Designing an antibody against a Lactococcus bacteriocin immunity protein

The surface this antibody Fv covers is mostly helical, with a short loop, and mixes hydrophobic and charged side chains. It belongs to the target, a bacteriocin immunity protein from Lactococcus. All structures and binding effects here are model predictions, so experiments might show something different.

Target sequence: MKKQNQKQFETELLEKINYLLSIDITPKESDALLLAKKQLETSTYLPRVISDLKMTLTPLAIKQTLTKEVSDFYRFINKSNSGNKNLGGGLISSWGPMF

Starting antibody: VH: QVQLQQPGAELVKPGASVKLSCKASGYSFNYFVMNWVKQRPGQGLEWIGNVFIKYGIPNYNEKFKNKATLTVDTSSSTAYMQLSSLTSDDSAFYYCVRFRYDGPSYWGQGTLVTVSA VL: EIVMTQAAPSVPVTPGESVSISCRSSKSLVFIEGYTPLNWFLQRPGQSPQLLIYRVSLRHSGVPDRFSGSGSETAFTLRTSRVEAEDVGVYYCMQSLRMPITFGSGTKLELK

The predicted pose of the binder on its target:
């Protein structure tokens, strides 16, 4: 179950990356997405792929320089990453890394 | 304004190769993706592939990977498609198309390739 | 590969009439909620294709407001509320979500 959910997420992630690489985006965005694509295709540890994406995309999000589609994608990976486990009243742990 | 200039026609012999050009003019050239689409007269459309202009990285429709070679020359703002081992089935209009966030918003005028002995 | 189906090969119309053209995809075209890269374009005789609608319902710059699009994840409709003579041609739907990019077979709008 958890392996199957991760594989489904990896497939979905790669599909979204491929769409973004098919439209006009900035060089920094395309470099980050090309790296992530390669990492997923060579079975790189998924948390590393997500971490590397966020390392590049978060500064661009803060500067408000992400393209619309990459901004939507950035929000997608943040939501998916934070939603795997929730404590009962523990939405605080899901919101801890909001900065 | 973005323009995509293609030659109007190419007449070629069976078994030969042809290299089709698509010259882009406008700004921000280095960062868009160029697509190529085949249309036989009176028939539907087929996506051949695309190329990320800055890096020259192509993606091909499997149907065309042994027929088409997509390249770019960033210094001249020109994308190229070479079609090899031409047959009558290759007679068609070939469009270059820029896909943006708003879809296929810029089409070249198309090049009519005619393969005739 | 995502198959795009336009069941009607042609639609006869009278000028001023309202018409709808349908398109279906074999798989969901949703990129992210609220973003579905389904496009409609028109090819008039002897011309290159011209984009009409992108992302299901957004009109491309310069497209008359009589054209509208709607749809869900797999079923889409292009409508024109008052057909004019210059609207004659073949209407295609196209998905740009997944490679290979695929097109409907086209629906020809013909004057009666």
């Amino acid at each position: 179950m958890k392996k199957q959910n991760q594989k489904q997420f990896e497939t979905e992630l790669l599909e979204k990356i491929n769409y973004l690489l098919s439209i006009d985006i900035t060089p920094k965005e395309s470099d980050a997405l090309l790296l992530a694509k390669k990492q997923l295709e060579t079975s790189t540890y998924l948390p590393r792929v997500i971490s590397d994406l966020k390392m590049t995309l978060t500064p661009l999000a803060i500067k408000q320089t992400l393209t619309k589609e990459v901004s939507d994608f950035y929000r997608f990976i943040n939501k998916s990453n934070s939603g795997n486990k929730n404590l009962g009243g523990g939405l605080i742990s899901s919101w801890g890394p909001m900065f | 304004q973005v323009q995509l200039q293609q030659p109007g026609a190419e007449l070629v012999k069976p078994g030969a190769s042809v290299k089709l050009s698509c010259k882009a003019s406008g700004y921000s050239f280095n960062y868009f993706v160029m697509n190529w689409v085949k249309q036989r007269p009176g028939q539907g459309l087929e996506w051949i592939g695309n190329v990320f202009i800055k890096y020259g990285i192509p993606n091909y429709n499997e149907k065309f990977k042994n027929k088409a070679t997509l390249t770019v020359d960033t210094s001249s703002s020109t994308a190229y498609m070479q079609l090899s081992s031409l047959t009558s089935d290759d007679s068609a209009f070939y469009y270059c198309v820029r896909f943006r966030y708003d879809g296929p918003s810029y089409w070249g005028q198309g090049t009519l390739v005619t393969v005739s002995a | 590969e995502i198959v795009m189906t336009q069941a009607a090969p042609s639609v006869p119309v009278t000028p001023g009439e309202s018409v709808s053209i349908s398109c279906r995809s074999s798989k969901s075209l949703v990129f992210i909620e609220g973003y579905t890269p389904l496009n409609w374009f028109l090819q008039r005789p002897g011309q290159s294709p011209q984009l009409l609608i992108y992302r299901v319902s957004l009109r491309h710059s310069g497209v008359p407001d009589r054209f509208s699009g709607s749809g869900s994840e797999t079923a889409f409709t292009l409508r024109t509320s008052r057909v004019e003579a210059e609207d004659v041609g073949v209407y295609y739907c196209m998905q740009s979500l997944r490679m290979p990019i695929t097109f409907g077979s086209g629906t020809k709008l013909e004057l009666k």

Numbering runs sequentially along each chain. Each round applies several changes to the template, the best design so far, and is compared with it.

Round 1 makes heavy-chain Y31I, V33Y, Y55N and R98K. In CDR-H1, Tyr31 touches target Pro27, while Val33 touches Ser22 and hydrogen-bonds through its backbone to Asp24. Tyr55 (CDR-H2) meets target Asp31 and Leu34, and Arg98 (CDR-H3) pairs with Asp24. What happens?

Prediction: Binding is reduced, and the template stays. Tyr33 lies against target Leu21 and Ser22 without the backbone bond, and the other three lose steady contact. Losing both links to Asp24 probably contributes.

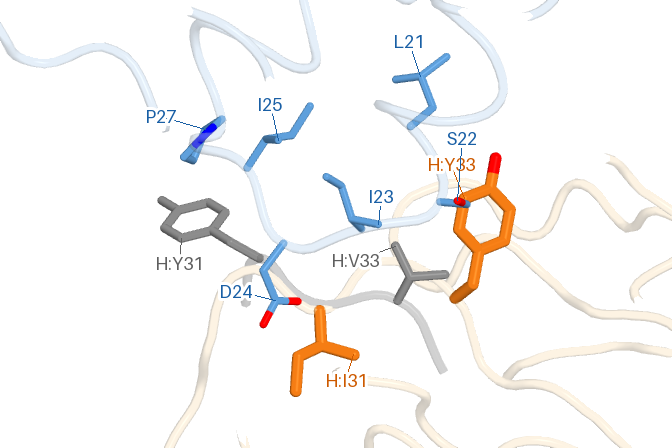
Heavy-chain V33Y and Y31I near target Ser22, Asp24 and Pro27, with old side chains gray, new ones orange and target residues blue. Only one of the repeated predictions is pictured each time, with dashes for its possible hydrogen bonds; the text follows the consensus of the predictions, so the two can differ.

Round 2 combines heavy-chain F32Y (CDR-H1), K54Y (CDR-H2) and Y101P (CDR-H3) with light-chain M99L (CDR-L3). Phe32 rests on target Asp24, while Lys54 only grazes Pro27, Tyr101 Glu69, and Met99 Asn18 and Ser22. How does it fare?

Prediction: Affinity is expected to increase, and this becomes the template. Tyr32 keeps target Asp24, Tyr54 covers Pro27, Pro101 meets Ile23 and Leu99 meets Ser22. Light-chain Ile32 also reaches target Phe76. Turning glancing contacts into closer packing may explain the shared gain.

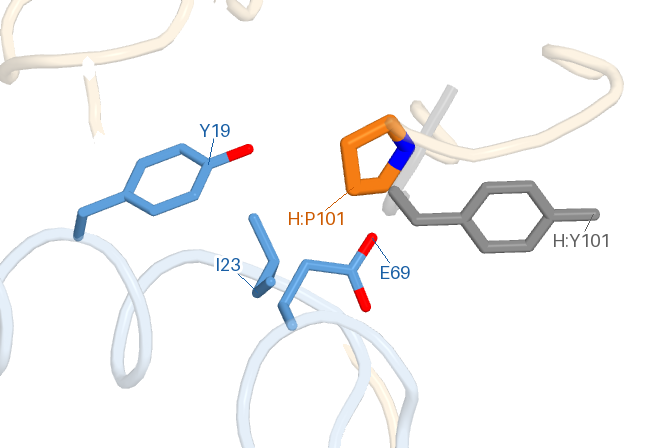
Heavy-chain Y101P with target Tyr19, Ile23 and Glu69.

Round 3 tries heavy-chain Y31N and Y55F with light-chain L97G (CDR-L3). Tyr31 touches target Pro27, Tyr55 hydrogen-bonds to Ser30 and Asp31, and Leu97 leans on Tyr19. What follows?

Prediction: Binding is expected to fall sharply, with no reliable placement on the target. Phenylalanine lacks tyrosine's hydroxyl and glycine has no side chain, so both polar and packing contacts may suffer.

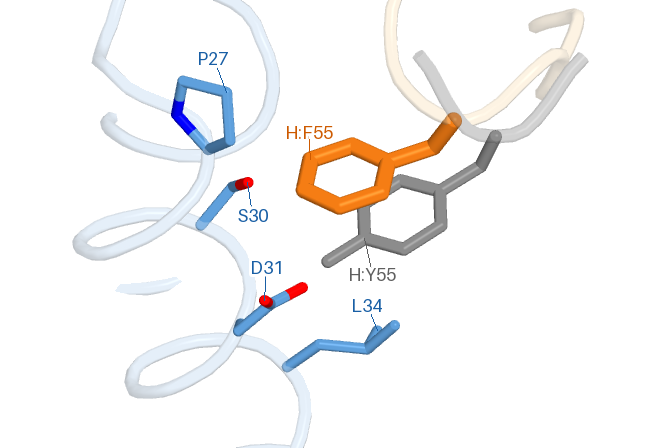
Heavy-chain Y55F, overlaid on the template's pose, with target Ser30, Asp31 and Leu34.

Round 4 makes heavy-chain Y55K and light-chain G34D (CDR-L1) and S96H (CDR-L3). Tyr55 bonds to target Ser30 and Asp31 and touches Leu34, Gly34 has no steady partner, and Ser96 skims Tyr19 and Ser22. Do they help or hurt?

Prediction: Together they are expected to help, and all three enter the template. Lys55 forms a salt bridge with target Asp31 while keeping Leu34. His96 packs against target Tyr19 and hydrogen-bonds to Ser22's side chain and backbone. These polar matches are likelier causes than light-chain Asp34, which finds no steady partner.

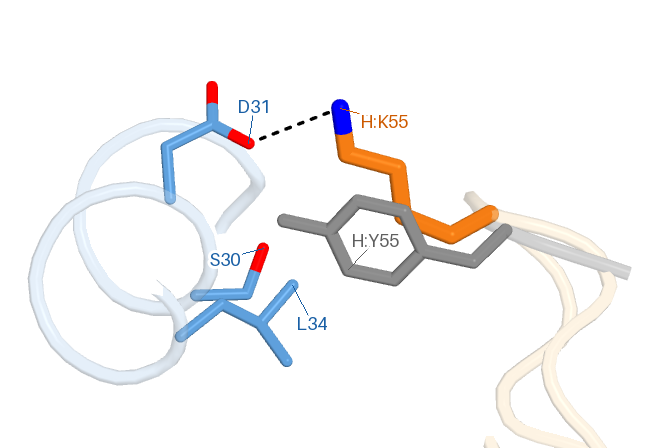
Heavy-chain Y55K with target Ser30, Asp31 and Leu34.

Round 5 brings heavy-chain V33L and D102E (CDR-H3) with light-chain Y35N (CDR-L1). Val33 touches target Ser22 and Ile23 and bonds to Asp24. Asp102 touches target Lys68 near the like-charged Glu69, and Tyr35 hydrogen-bonds to Tyr19 and Glu69. What is the effect?

Prediction: Computed affinity decreases. Leu33 loses the backbone bond, Glu102 keeps the charge mismatch, and Asn35 scarcely reaches the target, probably being too short. Light-chain His96 also loses its bonds to target Ser22.

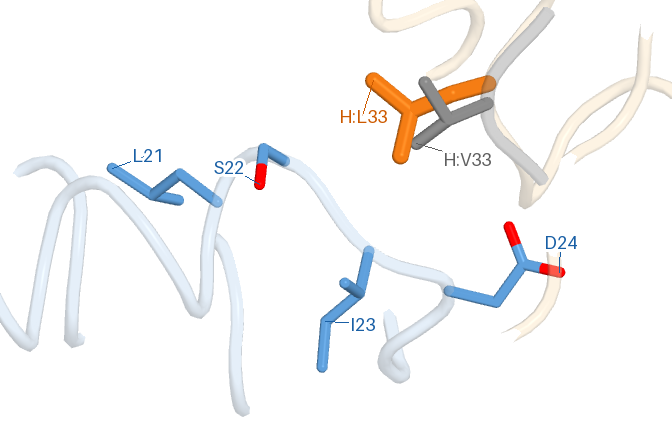
Heavy-chain V33L with target Ser22, Ile23 and Asp24.

Round 6 combines heavy-chain K55W with light-chain F31K, I32F (both CDR-L1) and L97F. Lys55 pairs with target Asp31. Phe31 lies against target Lys16, Tyr19 and Leu20, Ile32 against Lys16, Asp72, Phe73 and Phe76, and Leu97 against Tyr19. What results?

Prediction: The set is predicted to diminish binding greatly, leaving no trustworthy complex. Tryptophan cannot form the salt bridge, and Lys31 would put a positive charge beside target Lys16, though neither effect is isolated.

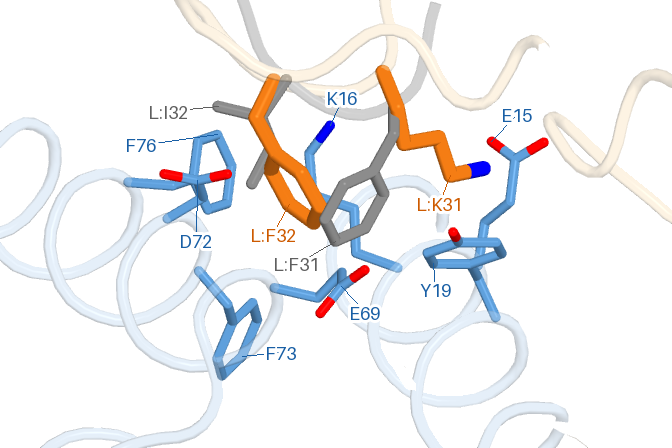
Light-chain I32F and F31K with target Lys16, Tyr19, Phe73 and Phe76.

Round 7 tries heavy-chain I57E (CDR-H2) with light-chain F31L, E33P and P37Y (all CDR-L1). Ile57 touches target Leu34, Phe31 covers Lys16, Tyr19 and Leu20, Glu33 pairs with Arg75 and Lys79, and Pro37 touches Tyr19. How does it compare?

Prediction: It is far inferior by the score, and its position is uncertain. Removing Glu33's charge and moving a proline within the loop could cost both salt bridges and shape.

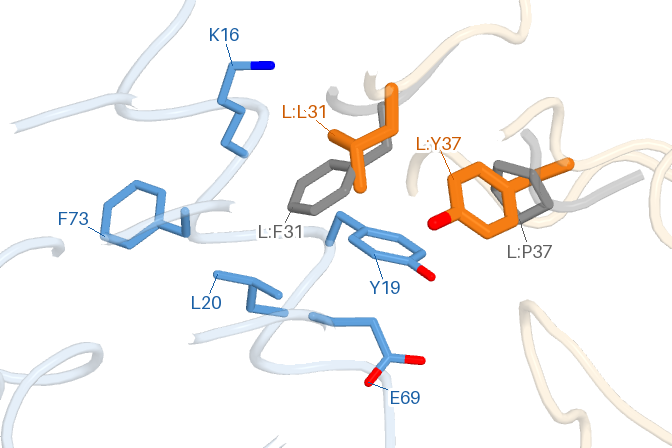
Light-chain F31L and P37Y with target Lys16, Tyr19 and Leu20.

Round 8 makes heavy-chain Y54F and light-chain F31Y and L97Y. Tyr54 rests on target Pro27, Phe31 on Lys16, Tyr19 and Leu20, and Leu97 on Tyr19. Does anything shift?

Prediction: Computed binding is essentially unchanged, so the template stays. The old contacts survive, while Phe54 adds target Ser30, Tyr31 bonds to Glu69's backbone and Tyr97 bonds to Glu15. Rings appear acceptable at all three sites, but the added contacts bring no clear gain.

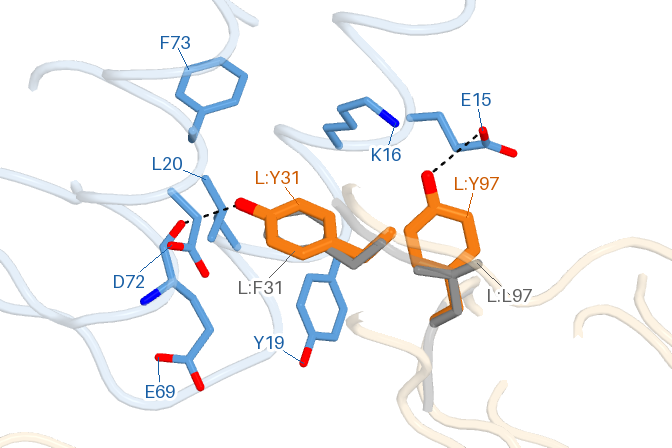
Light-chain F31Y and L97Y with target Glu15, Tyr19 and Glu69.

Round 9 joins heavy-chain Y32E and I57V to light-chain F31K and I32T. Tyr32 touches target Asp24, Ile57 touches Leu34, and Phe31 and Ile32 together cover Lys16, Tyr19, Leu20, Phe73 and Phe76. What is expected?

Prediction: Modelled affinity decreases steeply, and no dependable pose emerges. Glu32 may repel target Asp24, while the light-chain changes make a hydrophobic contact more polar.

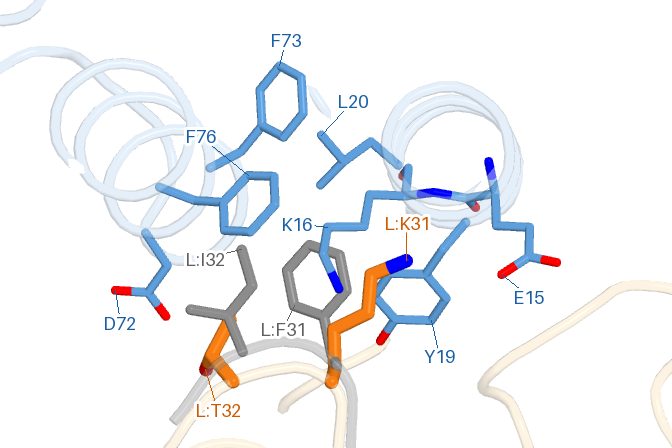
Light-chain F31K and I32T, overlaid on the template's pose, with target Lys16, Phe73 and Phe76.

Round 10 makes heavy-chain R100S and P101D (CDR-H3) and light-chain F31L and R98Q (CDR-L3). Arg100 grazes target Asp24, Pro101 touches Tyr19 and Ile23, Phe31 covers Lys16, Tyr19 and Leu20, and Arg98 pairs with Glu15. Where does this lead?

Prediction: The changes are expected to hurt badly, and the complex cannot be modelled with confidence. Losing a ring and a salt bridge while placing a charge against target Ile23 could all contribute.

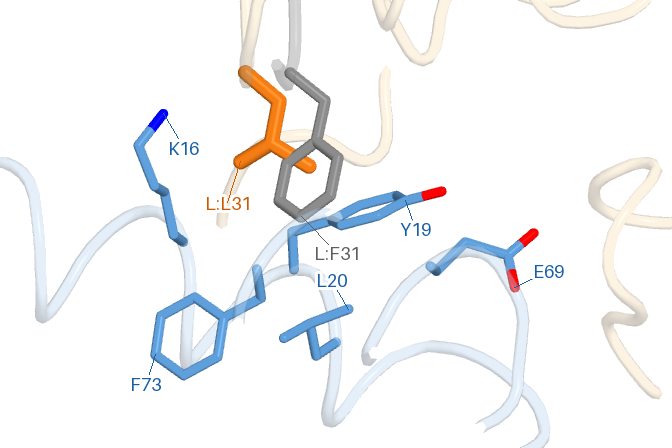
Light-chain F31L with target Lys16, Tyr19 and Leu20.

Round 11 combines heavy-chain Y32M and R100M with light-chain Y35N and L99V. Tyr32 rests on target Asp24, which Arg100 only brushes. Tyr35 bonds to target Tyr19 and Glu69, and Leu99 touches Ser22. Better or worse?

Prediction: Binding is predicted to be reduced. Both methionines merely graze target Asp24, Asn35 loses the hydrogen bonds, and Val99 loses steady contact. Heavy-chain Pro101 and light-chain His96 also leave target Tyr19, suggesting a looser fit around that ring.

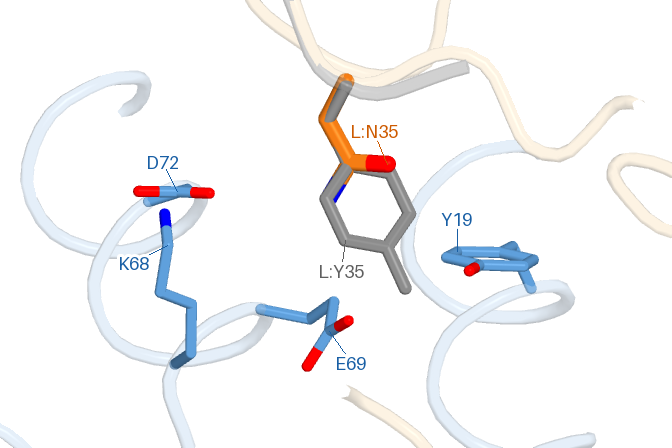
Light-chain Y35N with target Tyr19, Lys68 and Glu69.

Round 12 tries heavy-chain R100S and D102Y with light-chain Y35L. Arg100 brushes target Asp24, Asp102 sits by Lys68 and Glu69, and Tyr35 bonds to Tyr19 and Glu69. What happens to binding?

Prediction: It is expected to weaken greatly. Ser100 still grazes target Asp24 and Tyr102 touches Lys68 and Glu69, but Leu35 keeps only packing against Glu69. Target Tyr19 again loses heavy-chain Pro101 and light-chain His96. All three variants lacking Tyr35 decline, suggesting that its ring and hydroxyl support this region.

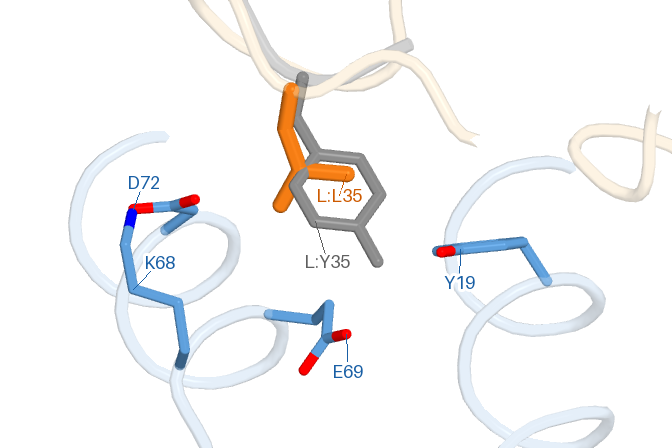
Light-chain Y35L with target Tyr19, Lys68 and Glu69.

Round 13 makes heavy-chain Y54D and light-chain F31N and L97Y. Tyr54 covers target Pro27, Phe31 covers Lys16, Tyr19 and Leu20, and Leu97 touches Tyr19. How do these fare?

Prediction: Computed affinity decreases markedly, with no convincing pose. Round 8 tolerates L97Y with rings at the other two positions, so the small polar replacements are the likelier problem.

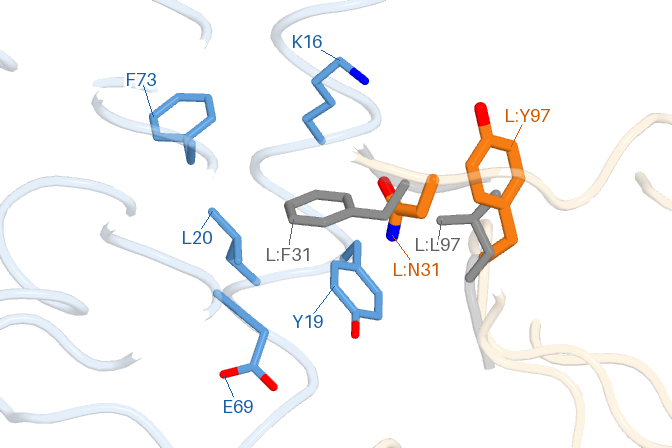
Light-chain F31N and L97Y with target Lys16, Tyr19 and Leu20.

Round 14 makes heavy-chain Y31N, Y32F and F52Y (CDR-H2). The old residues touch target Pro27, Asp24 and Ser30, respectively. What is the outcome?

Prediction: Modelled binding stays about level, and the template is kept. Asn31 makes only glancing contacts, Phe32 keeps target Asp24, and Tyr52 adds a bond to Ile25's backbone. A gain may offset a loss, but Y31N alone seems unlikely to explain round 3.

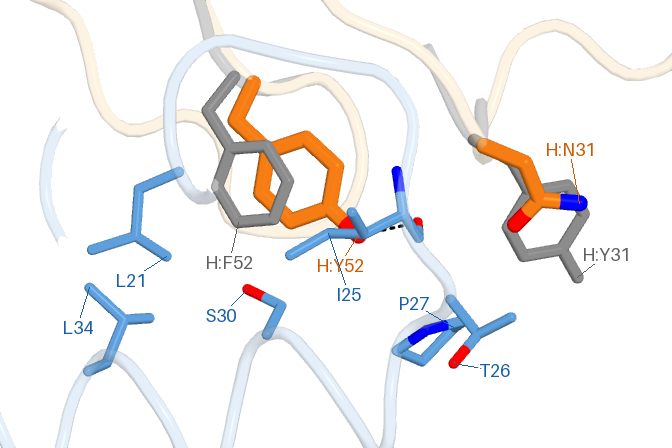
Heavy-chain Y31N and F52Y with target Ile25, Pro27 and Ser30.

Round 15 tries heavy-chain V33I, F52N and I57L. Val33 touches target Ser22 and Ile23 and bonds to Asp24, Phe52 touches Ser30, and Ile57 touches Leu34. What do they do?

Prediction: Expected affinity is about the same, and nothing is carried forward. Ile33 preserves the packing and the backbone bond, perhaps because it branches near the backbone like valine. Asn52 and Leu57 only skim their partners, suggesting those contacts are secondary.

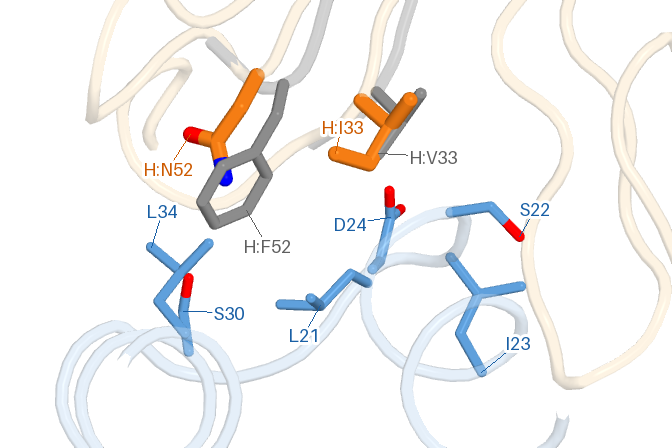
Heavy-chain V33I and F52N with target Ser22, Asp24 and Ser30.

Round 16 combines heavy-chain Y54L with light-chain F31K and H96W. Tyr54 touches target Pro27, Phe31 covers Lys16, Tyr19 and Leu20, and His96 touches Tyr19 and bonds to Ser22. What follows?

Prediction: The set is predicted to diminish binding severely, leaving the pose unresolved. Lys31 may again be repelled by target Lys16, and tryptophan may be too bulky to reproduce histidine's bonds.

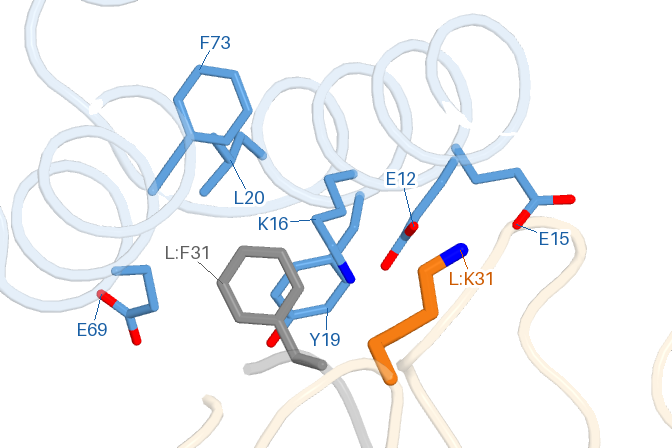
Light-chain F31K, overlaid on the template's pose, with target Lys16, Tyr19 and Leu20.

Round 17 makes heavy-chain Y31K, Y32W and V33E with light-chain F31D. Tyr31 touches target Pro27, Tyr32 and Val33 meet Asp24, and Phe31 covers Lys16, Tyr19 and Leu20. How does it compare?

Prediction: It is much inferior by the score and cannot be placed reliably. Glu33 may repel target Asp24. Every variant without a ring at light-chain position 31 fares this way, whatever its charge, which points to lost aromatic packing, although other changes always accompany it.

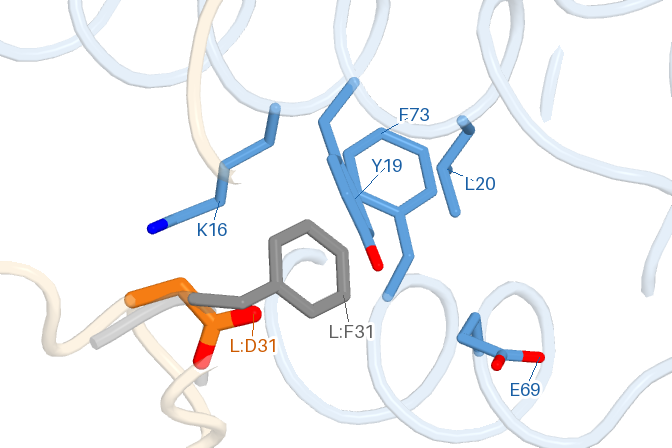
Light-chain F31D, overlaid on the template's pose, with target Lys16, Tyr19 and Leu20.

The best design is the round 4 template, with a confidently modelled interface and predicted binding far above the start. It carries heavy-chain F32Y, K54Y, Y55K and Y101P and light-chain G34D, S96H and M99L.

Its sequence: VH: QVQLQQPGAELVKPGASVKLSCKASGYSFNYYVMNWVKQRPGQGLEWIGNVFIYKGIPNYNEKFKNKATLTVDTSSSTAYMQLSSLTSDDSAFYYCVRFRPDGPSYWGQGTLVTVSA VL: EIVMTQAAPSVPVTPGESVSISCRSSKSLVFIEDYTPLNWFLQRPGQSPQLLIYRVSLRHSGVPDRFSGSGSETAFTLRTSRVEAEDVGVYYCMQHLRLPITFGSGTKLELK

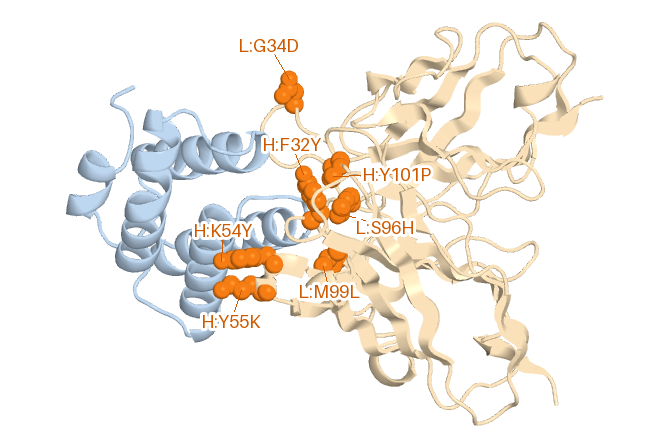
The whole final complex, target pale blue and binder pale orange, with side chains that differ from the start as orange spheres.

The predictions favor a binder that surrounds target Tyr19 and its neighbors. In the light chain, that means phenylalanine or tyrosine at 31, hydrophobic Ile32 against target Phe73 and Phe76, Tyr35 bonding to Tyr19 and Glu69, and His96 bonding to Ser22. In the heavy chain, they favor valine or isoleucine at 33, rings at 32 and 54, and Pro101 against target Ile23.

The favored design also matches charges: heavy-chain Arg98 and Lys55 meet target Asp24 and Asp31, while light-chain Arg98 meets target Glu15 and light-chain Glu33 meets target Arg75 and Lys79. Heavy-chain positions 31, 52 and 57 look more forgiving. Although no change is tested alone, the predictions argue against removing the ring at light-chain 31, replacing light-chain Tyr35 with a smaller residue, breaking salt bridges, or placing acidic side chains beside target Asp24.